The target is an FMN-binding domain protein from Fusobacteriaceae.

Target sequence: MRKIDKIRRLGVVLFICSGIFTGFYEMATVLPEFKGKGQGFSGEVSVKVSMSGDEIKNIMVTSHGDTPEIAQMAIDNIIPEIIITQSIEVDDIGGATYTSRGIKEAVGNAIEKSKLL

Starting nanobody, numbered sequentially along the chain: QVQLQESGGGLVQAGGSLRLSCKASGIILSSYTVTWYRQAPGKERELVALINKHGRSGTVDSVKGRFTISRDNVQNTVYLEMNNLKPEDTAVYYCNALLLSVYQQYWGQGTQVTVSS

The predicted pose of the binder on its target:
């Protein structure tokens, strides 16, 4: 344990001294991702949620059964609001109600999985 | 006739504070998702902070801990409290009110914030 902590501390120091490369390496650290599923209009909505501790960092909709335009309208409006507010307590998008609910259910499902690990 | 009027911008030294206001007439802001955006010269408009009708709010990471969004329902006004201002915060700040259920939105004309070093 002390040797591992020493290696990690040296790694941090090297990153700081390296400037741009240190910052690049730290920003390239892979965050844990959790998959979630929800029911959309014509089928299942699947997402991947990147987490840093309890904080949602990114949400990607990986599949859906809806028309591309309706799905994209829901994605473009709901995803940023969830991330900024850190909550799935957001309204459905008019004209994309089932897609909106599917995304929120899928994100909630992914967040629940993150807490079980 | 719906109007969003931003105010409270101006010139401030780095490390200083400003409080922006977005006052609405013709709509009740507490029923909307209200978002502050900013646009620096030659850059794309970017989201800064958001408060939804459920009272959930937050900011983007680049201003986290320095900016706070809040709402006064009696005054029909949303505020952006900006502390520890930096030259990179220099931009025109815009208020946006979005009603997701029918995808209807309104924009203010913007207020200039200039942070000198």
């Amino acid at each position: 344990m002390r040797k591992i902590d020493k290696i990690r501390r040296l790694g941090v120091v090297l990153f700081i001294c390296s400037g741009i490369f240190t910052g690049f390496y730290e920003m390239a650290t892979v965050l844990p991702e959790f998959k979630g599923k929800g029911q959309g209009f014509s089928g299942e909505v699947s997402v991947k949620v990147s987490m840093s501790g309890d904080e949602i960092k990114n949400i990607m909709v990986t599949s859906h059964g809806d028309t591309p335009e309706i799905a994209q309208m829901a994605i473009d409006n709901i995803i940023p609001e969830i991330i900024i507010t850190q909550s799935i307590e957001v309204d459905d998008i008019g004209g994309a109600t089932y897609t909106s609910r599917g995304i929120k259910e899928a994100v909630g499902n992914a967040i629940e999985k993150s807490k079980l690990l | 006739q719906v109007q969003l009027q931003e105010s409270g911008g101006g010139l401030v030294q780095a490390g200083g504070s400003l409080r922006l206001s977005c006052k609405a007439s013709g709509i009740i802001l507490s029923s909307y998702t209200v978002t502050w955006y900013r646009q620096a010269p030659g850059k794309e408009r970017e989201l800064v902070a958001l408060i939804n009708k459920h009272g959930r709010s937050g900011t983007v990471d680049s201003v986290k801990g320095r900016f706070t969004i809040s709402r006064d329902n009696v005054q029909n006004t949303v505020y952006l409290e900006m502390n520890n201002l930096k030259p990179e915060d220099t931009a025109v700040y815009y208020c946006n009110a979005l009603l997701l259920s029918v995808y209807q939105q309104y924009w203010g004309q913007g207020t200039q914030v200039t942070v000198s070093s």

All structures and binding effects here were computed, not measured, and may be mistaken.

## Mutant 1: L50I and K53R

In the binder's CDR2, L50 lay against the target's E81, and K53 formed a salt bridge with the target's D91. Substituting L50I and K53R was favored by the calculation, and this mutant became the running best. I50 reached the target's I84 and T85 as well as E81, R53 kept the salt bridge, and the binder's H54 settled against the target's V90 and D91. Isoleucine's branching may have suited the helical surface, although either substitution could have supplied the gain.

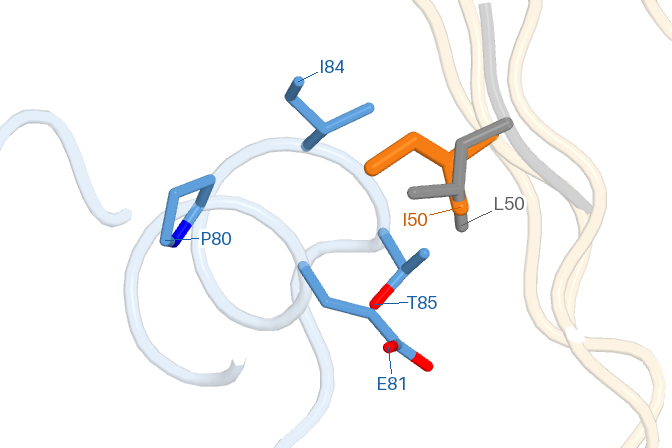
L50I beside target residues P80, E81, I84 and T85, with the old side chain gray, the new one orange and the target's residues blue. Dashes in these pictures mark polar contacts in a single prediction; some don't hold up in repeat predictions, and the text doesn't count them.

## Mutant 2: I50L and V102F

I50L restored leucine where isoleucine touched the target's E81, I84 and T85, while V102F enlarged a CDR3 residue that grazed the target's G94. The mutant was predicted to bind worse and was dropped. L50 missed T85, the binder's H54 left the target's V90, and the phenylalanine found no additional contact. Reduced packing was a plausible cause.

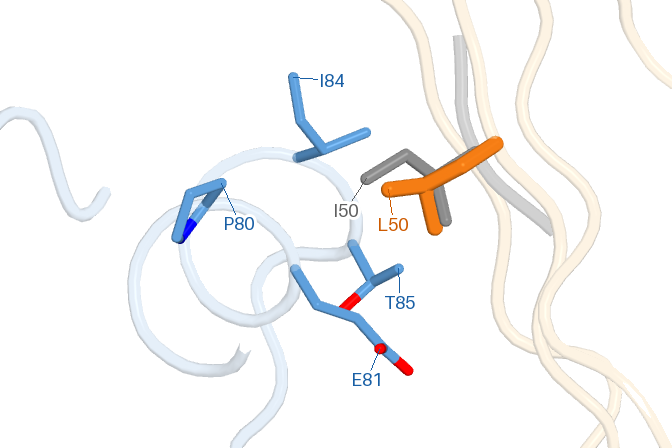
I50L with target residues P80, E81, I84 and T85.

## Mutant 3: L98P, S101G and Y103E

L98P, S101G and Y103E changed CDR3 residues at the fringe of the interface. L98 had brushed the target's N77, S101 its D92 and G94, and Y103 its N77 and I93. The predicted effect was negative, so the running best stood. Neither P98 nor E103 kept a steady contact, and the binder's L100 lost its backbone hydrogen bond to G94. Proline restricts a backbone and glycine loosens it, so the loop may have shifted.

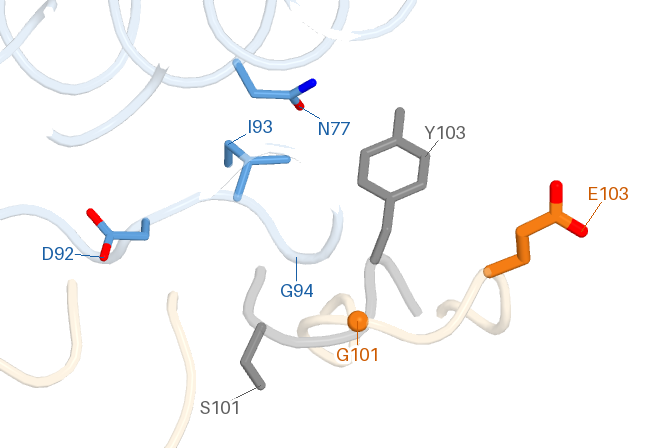
S101G and Y103E near target residues N77, D92, I93 and G94.

## Mutant 4: I50V and G58A

I50V shortened the side chain resting on the target's E81, I84 and T85. G58A added a methyl group to a CDR2 residue that only skimmed I84 and T85. The calculation strongly disfavored the pair, which was discarded. No reliable binding geometry emerged, leaving lost packing at 50 and crowding at 58 as untested explanations.

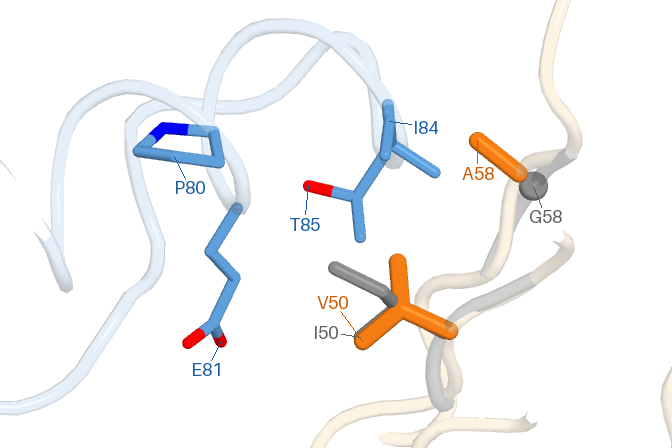
I50V and G58A, laid onto the running best's pose, with target residues P80, E81, I84 and T85.

## Mutant 5: G58I, L98P and Y103R

G58I, L98P and Y103R all replaced lightly engaged residues: G58 near the target's I84 and T85, L98 near its N77, and Y103 near its N77 and I93. Binding was predicted to be far worse, and none was kept. The mutant could not be placed confidently on the target, so contacts offered no explanation.

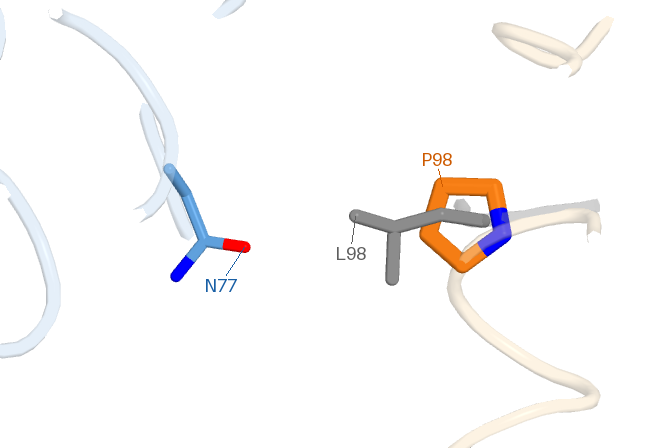
L98P, superimposed on the running best's pose, near target residue N77.

## Mutant 6: L100K

The binder's L100, in CDR3, rested on the target's D91 and I93 and shared a backbone hydrogen bond with its G94. L100K alone was predicted to stabilize the complex and gave the new running best. Lysine preserved those contacts, added a salt bridge to the target's E81, and hydrogen-bonded to the backbone at its N77 and D91. Its hydrocarbon stem apparently did leucine's job, while its charged tip reached an acid and carbonyl oxygens that leucine could not use.

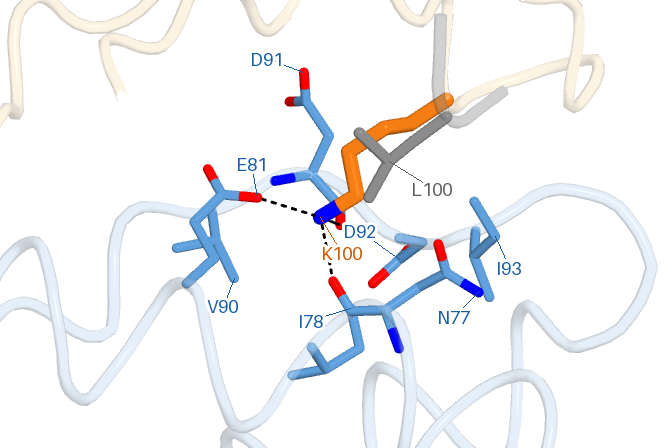
L100K among target residues N77, E81, D91 and I93.

## Mutant 7: T33D and N52D

T33D altered a CDR1 residue that just reached the target's E81. N52D altered a CDR2 residue that hydrogen-bonded to E81 and to the backbone of the target's E89. This mutant was disfavored and set aside. Both aspartates sat close to E81, D33 also approached the target's D91, and the hydrogen bonds at 52 disappeared. Aspartate resembles asparagine in shape but lacks its hydrogen-bond donor, and charge repulsion probably compounded that loss.

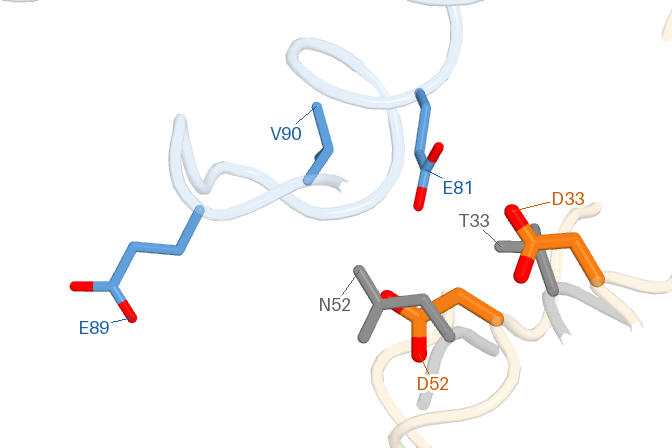
N52D and T33D near target residues E81, E89 and V90.

## Mutant 8: G58A, L98V and K100R

G58A and L98V changed marginal contacts, with the target's I84 and T85 and its N77 and I93, respectively. K100R replaced the lysine paired with the target's E81. The predicted effect was strongly negative, and the running best was retained. R100 kept the salt bridge and A58 pressed against I84 and T85, but the binder's I50 lost T85 and its N52 lost the backbone bond to the target's E89. Despite new contacts elsewhere, CDR2 may have been pushed out of position.

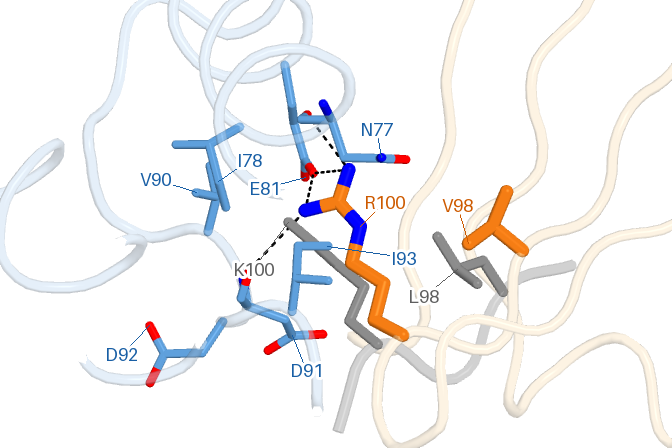
K100R and L98V with target residues N77, E81, D91 and I93.

## Mutant 9: T33S and G58L

T33S trimmed the binder residue bordering the target's E81, and G58L put a large side chain where glycine skirted the target's I84 and T85. Predicted to bind much worse, this mutant went no further. It had no dependable pose, but the recurrence of position 58 in strongly disfavored mutants cast suspicion on the leucine.

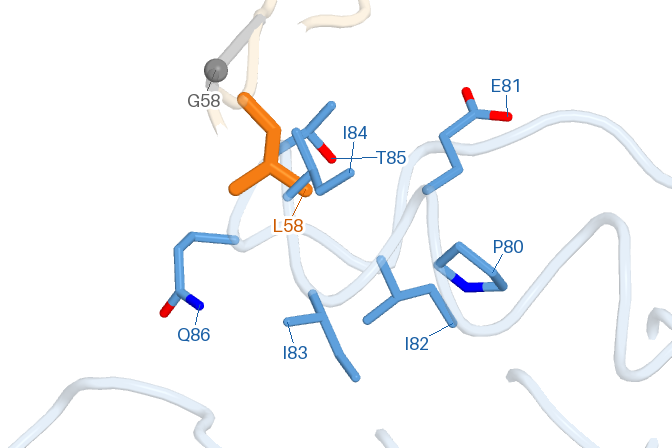
G58L, overlaid on the running best's pose, beside target residues P80 through Q86.

## Mutant 10: I50H, R53K and T59S

I50H, R53K and T59S all fell in CDR2, where I50 covered the target's E81, I84 and T85, R53 paired with its D91, and T59 grazed I84. The combination was predicted to destabilize the complex greatly and was rejected. K53 kept the salt bridge, but H50 missed T85, and the binder's N52 and H54 lost contacts with the target's E89. A flat, polar ring may have fitted poorly in isoleucine's place, though its effect was not isolated.

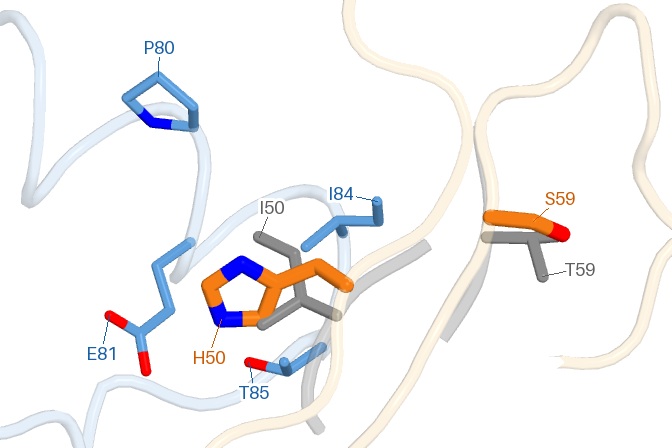
I50H and T59S near target residues P80, E81, I84 and T85.

## Mutant 11: R53Y, K100V and Y103R

R53Y and K100V replaced the binder's salt-bridge partners for the target's D91 and E81, and Y103R replaced a ring lying on the target's I93. The calculation went heavily against this mutant, leaving the running best unchanged. No trustworthy pose was found. Removing both positive charges from their acidic partners was a likely cause.

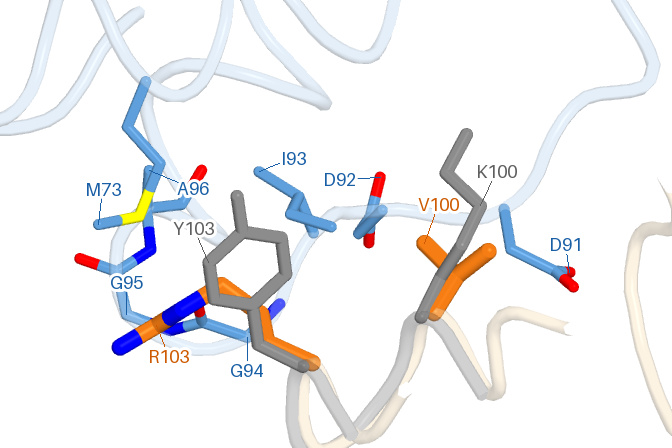
K100V and Y103R, placed on the running best's pose, near target residues M73 and D91 through A96.

## Mutant 12: I50N and Y103H

I50N put an amide in place of the isoleucine against the target's E81, I84 and T85, and Y103H put a smaller ring at the target's I93. Predicted binding fell sharply, so neither was adopted. N50 retained only I84. H103 touched the target's M73 as well as I93, but the binder's K100 lost its bond to the target's N77 backbone. The result again suggested that position 50 needed a sizeable nonpolar side chain.

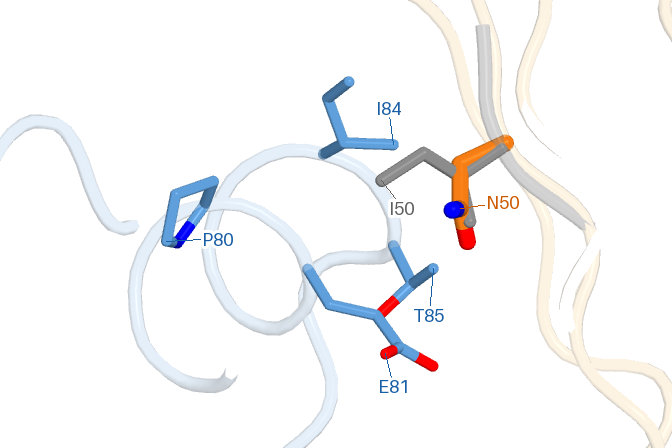
I50N facing target residues P80, E81, I84 and T85.

## Mutant 13: K100R

K100R was now tested alone, at the lysine that bridged to the target's E81 and bonded to its N77 and D91 backbone. It was predicted to bind worse, and lysine stayed. Arginine held the salt bridge but lost the bond to D91, although that bond had survived in mutant 8. Charge alone was evidently insufficient, and lysine's compact tip may have fitted better than a broad guanidinium group.

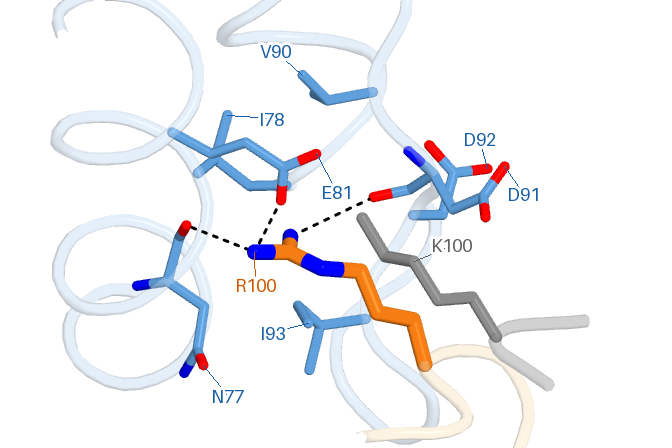
K100R among target residues N77, E81, D91 and I93.

## Mutant 14: T33D, S57R and G58I

T33D placed an acid where threonine had grazed the target's E81, while S57R and G58I enlarged CDR2 residues that lightly touched its I84 and T85. The mutant was strongly disfavored and abandoned. Its position on the target was uncertain. Both T33D and G58I had appeared in disfavored mutants, so little could be learned about S57R.

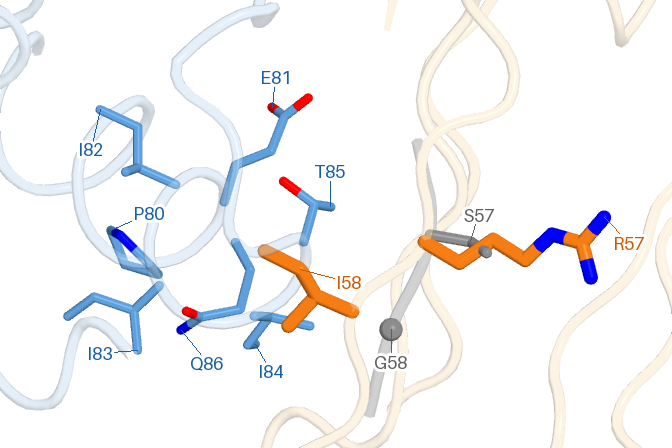
G58I and S57R, laid onto the running best's pose, beside target residues P80 through Q86.

## Mutant 15: L98I and K100D

L98I reshaped a residue in slight contact with the target's N77 and I93, and K100D reversed the charge facing its E81. A large destabilization was predicted, and the running best remained. I98 made no lasting contact. D100 still touched the target's D91 and I93 and kept the backbone bond to its G94, but now carried negative charge close to E81 and D91. Trading attraction for repulsion probably explained much of the loss.

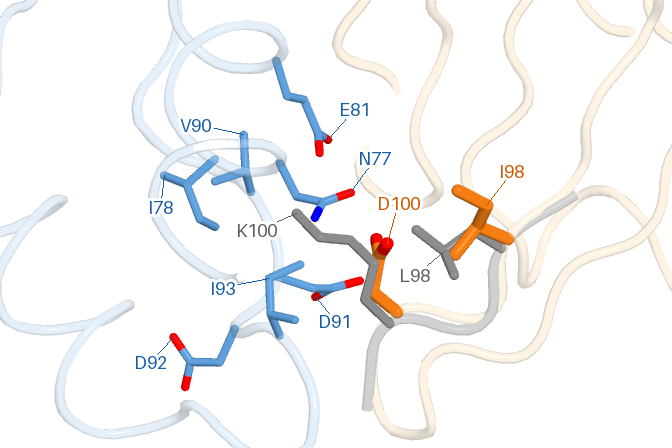
K100D and L98I with target residues N77, E81, D91 and I93.

## Mutant 16: I50L and N52Q

I50L altered the packing against the target's E81, I84 and T85, while N52Q lengthened the amide bonded to E81 and the target's E89 backbone. The predicted effect was about neutral, and the running best was kept. Q52 preserved the hydrogen bonds and reached T85, whereas L50 touched only E81 and the binder's H54 lost its hydrogen bond to the target's D91. Glutamine may have offset these losses.

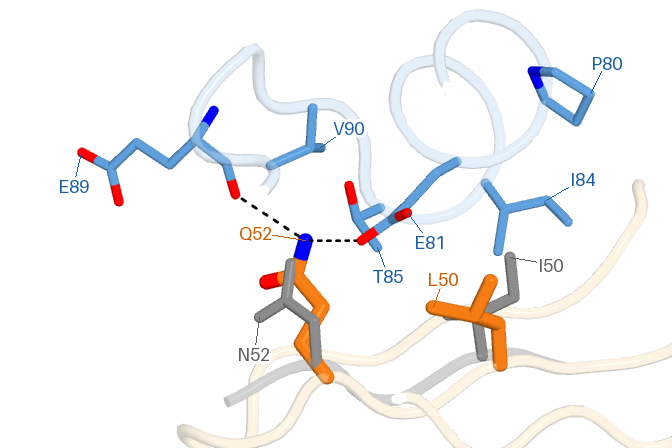
N52Q and I50L near target residues E81, I84, T85 and E89.

## Mutant 17: G58D

G58D was the sole substitution, at the glycine beside the target's I84 and T85. It was predicted to bind far worse and was not retained. No convincing pose resulted. Since alanine, isoleucine and leucine had also accompanied large losses here, charge was unlikely to be the whole explanation. The site may have lacked room for a side chain or required a backbone conformation suited to glycine.

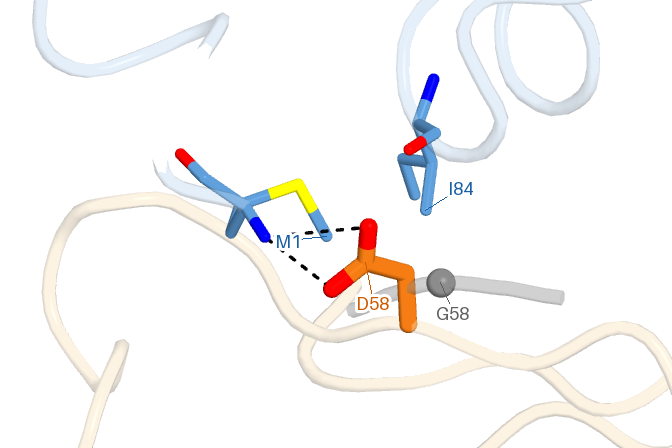
G58D with target residues M1 and I84.

## Mutant 18: S101G

S101G removed a CDR3 side chain that made only glancing contact with the target's D92 and G94. Predicted binding was essentially unchanged, and serine remained in the running best. Glycine made the same faint contacts, suggesting that the hydroxyl contributed little and that the loss in mutant 3 owed more to L98P or Y103E.

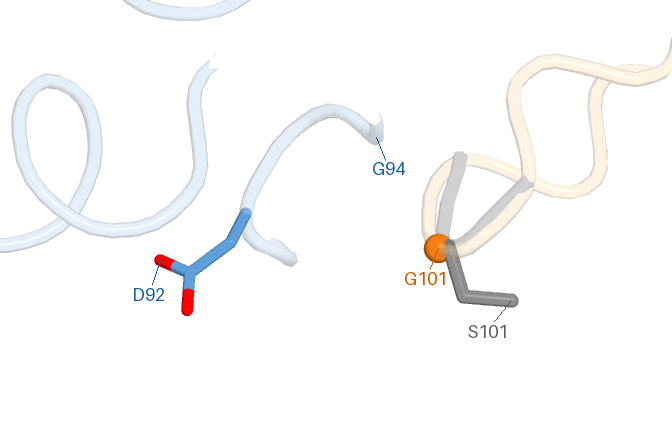
S101G beside target residues D92 and G94.

## Mutant 19: R56Y, S57H and Y103N

R56Y replaced a CDR2 arginine that lay across the target's T85, S87 and E89 and formed a salt bridge with E89. S57H changed a light contact with the target's I84 and T85, and Y103N replaced the ring on its I93. The calculation favored this mutant, which became the running best. Y56 covered the same residues without the salt bridge, H57 remained peripheral, and N103 still touched I93. The binder's K100 now bonded to the side chain of the target's N77 instead of its backbone, and also touched its D92. Aromatic packing or the adjustment around K100 may have helped, but no substitution could be credited individually.

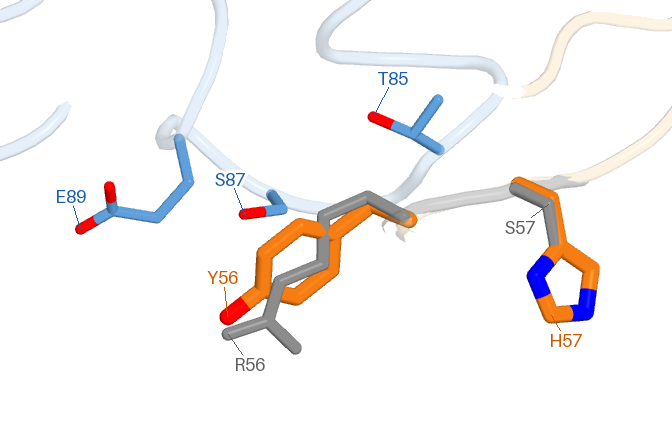
R56Y and S57H near target residues T85, S87 and E89.

## What the target wants

The best design overall carried L50I, K53R, R56Y, S57H, L100K and Y103N. It had a confidently modelled interface and was predicted to bind far better than the starting nanobody.

Final sequence: QVQLQESGGGLVQAGGSLRLSCKASGIILSSYTVTWYRQAPGKERELVAIINRHGYHGTVDSVKGRFTISRDNVQNTVYLEMNNLKPEDTAVYYCNALLKSVNQQYWGQGTQVTVSS

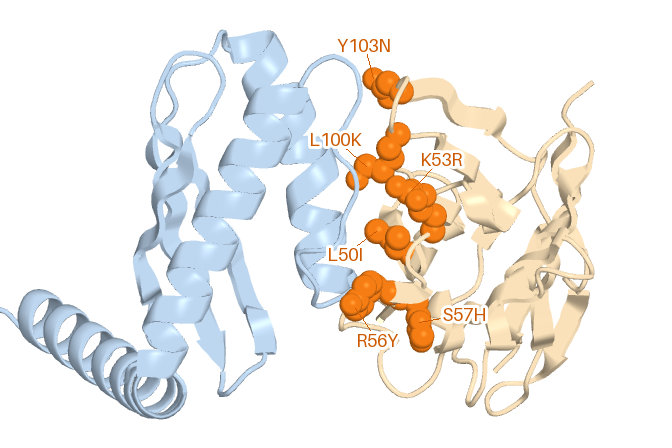
The final complex, with the target pale blue, the binder pale orange and the side chains that differ from the start as orange spheres.

The predictions favored positive charge and hydrogen-bond donors against the target's acidic E81 and D91. The clearest case was lysine at binder position 100, which outperformed both leucine and arginine. The best design also had arginine at 53 and histidine at 54 against D91, and a neutral amide at 52 linking E81 to the target's E89 backbone.

Against the target's I84 and T85, the calculations favored nonpolar packing, with isoleucine at binder position 50 and glycine at 58. Tyrosine at 56 was compatible with the neighboring surface, while 101 and 103 accepted smaller residues. The binder's framework contributed L47 and V60 against I84, and salt bridges from D61 to the target's K57 and from K64 to its E55, none of which was varied.

The predictions argued against any side chain at binder position 58 and, less directly, against acids at 33, 52 or 100, small or polar residues at 50, and proline at 98.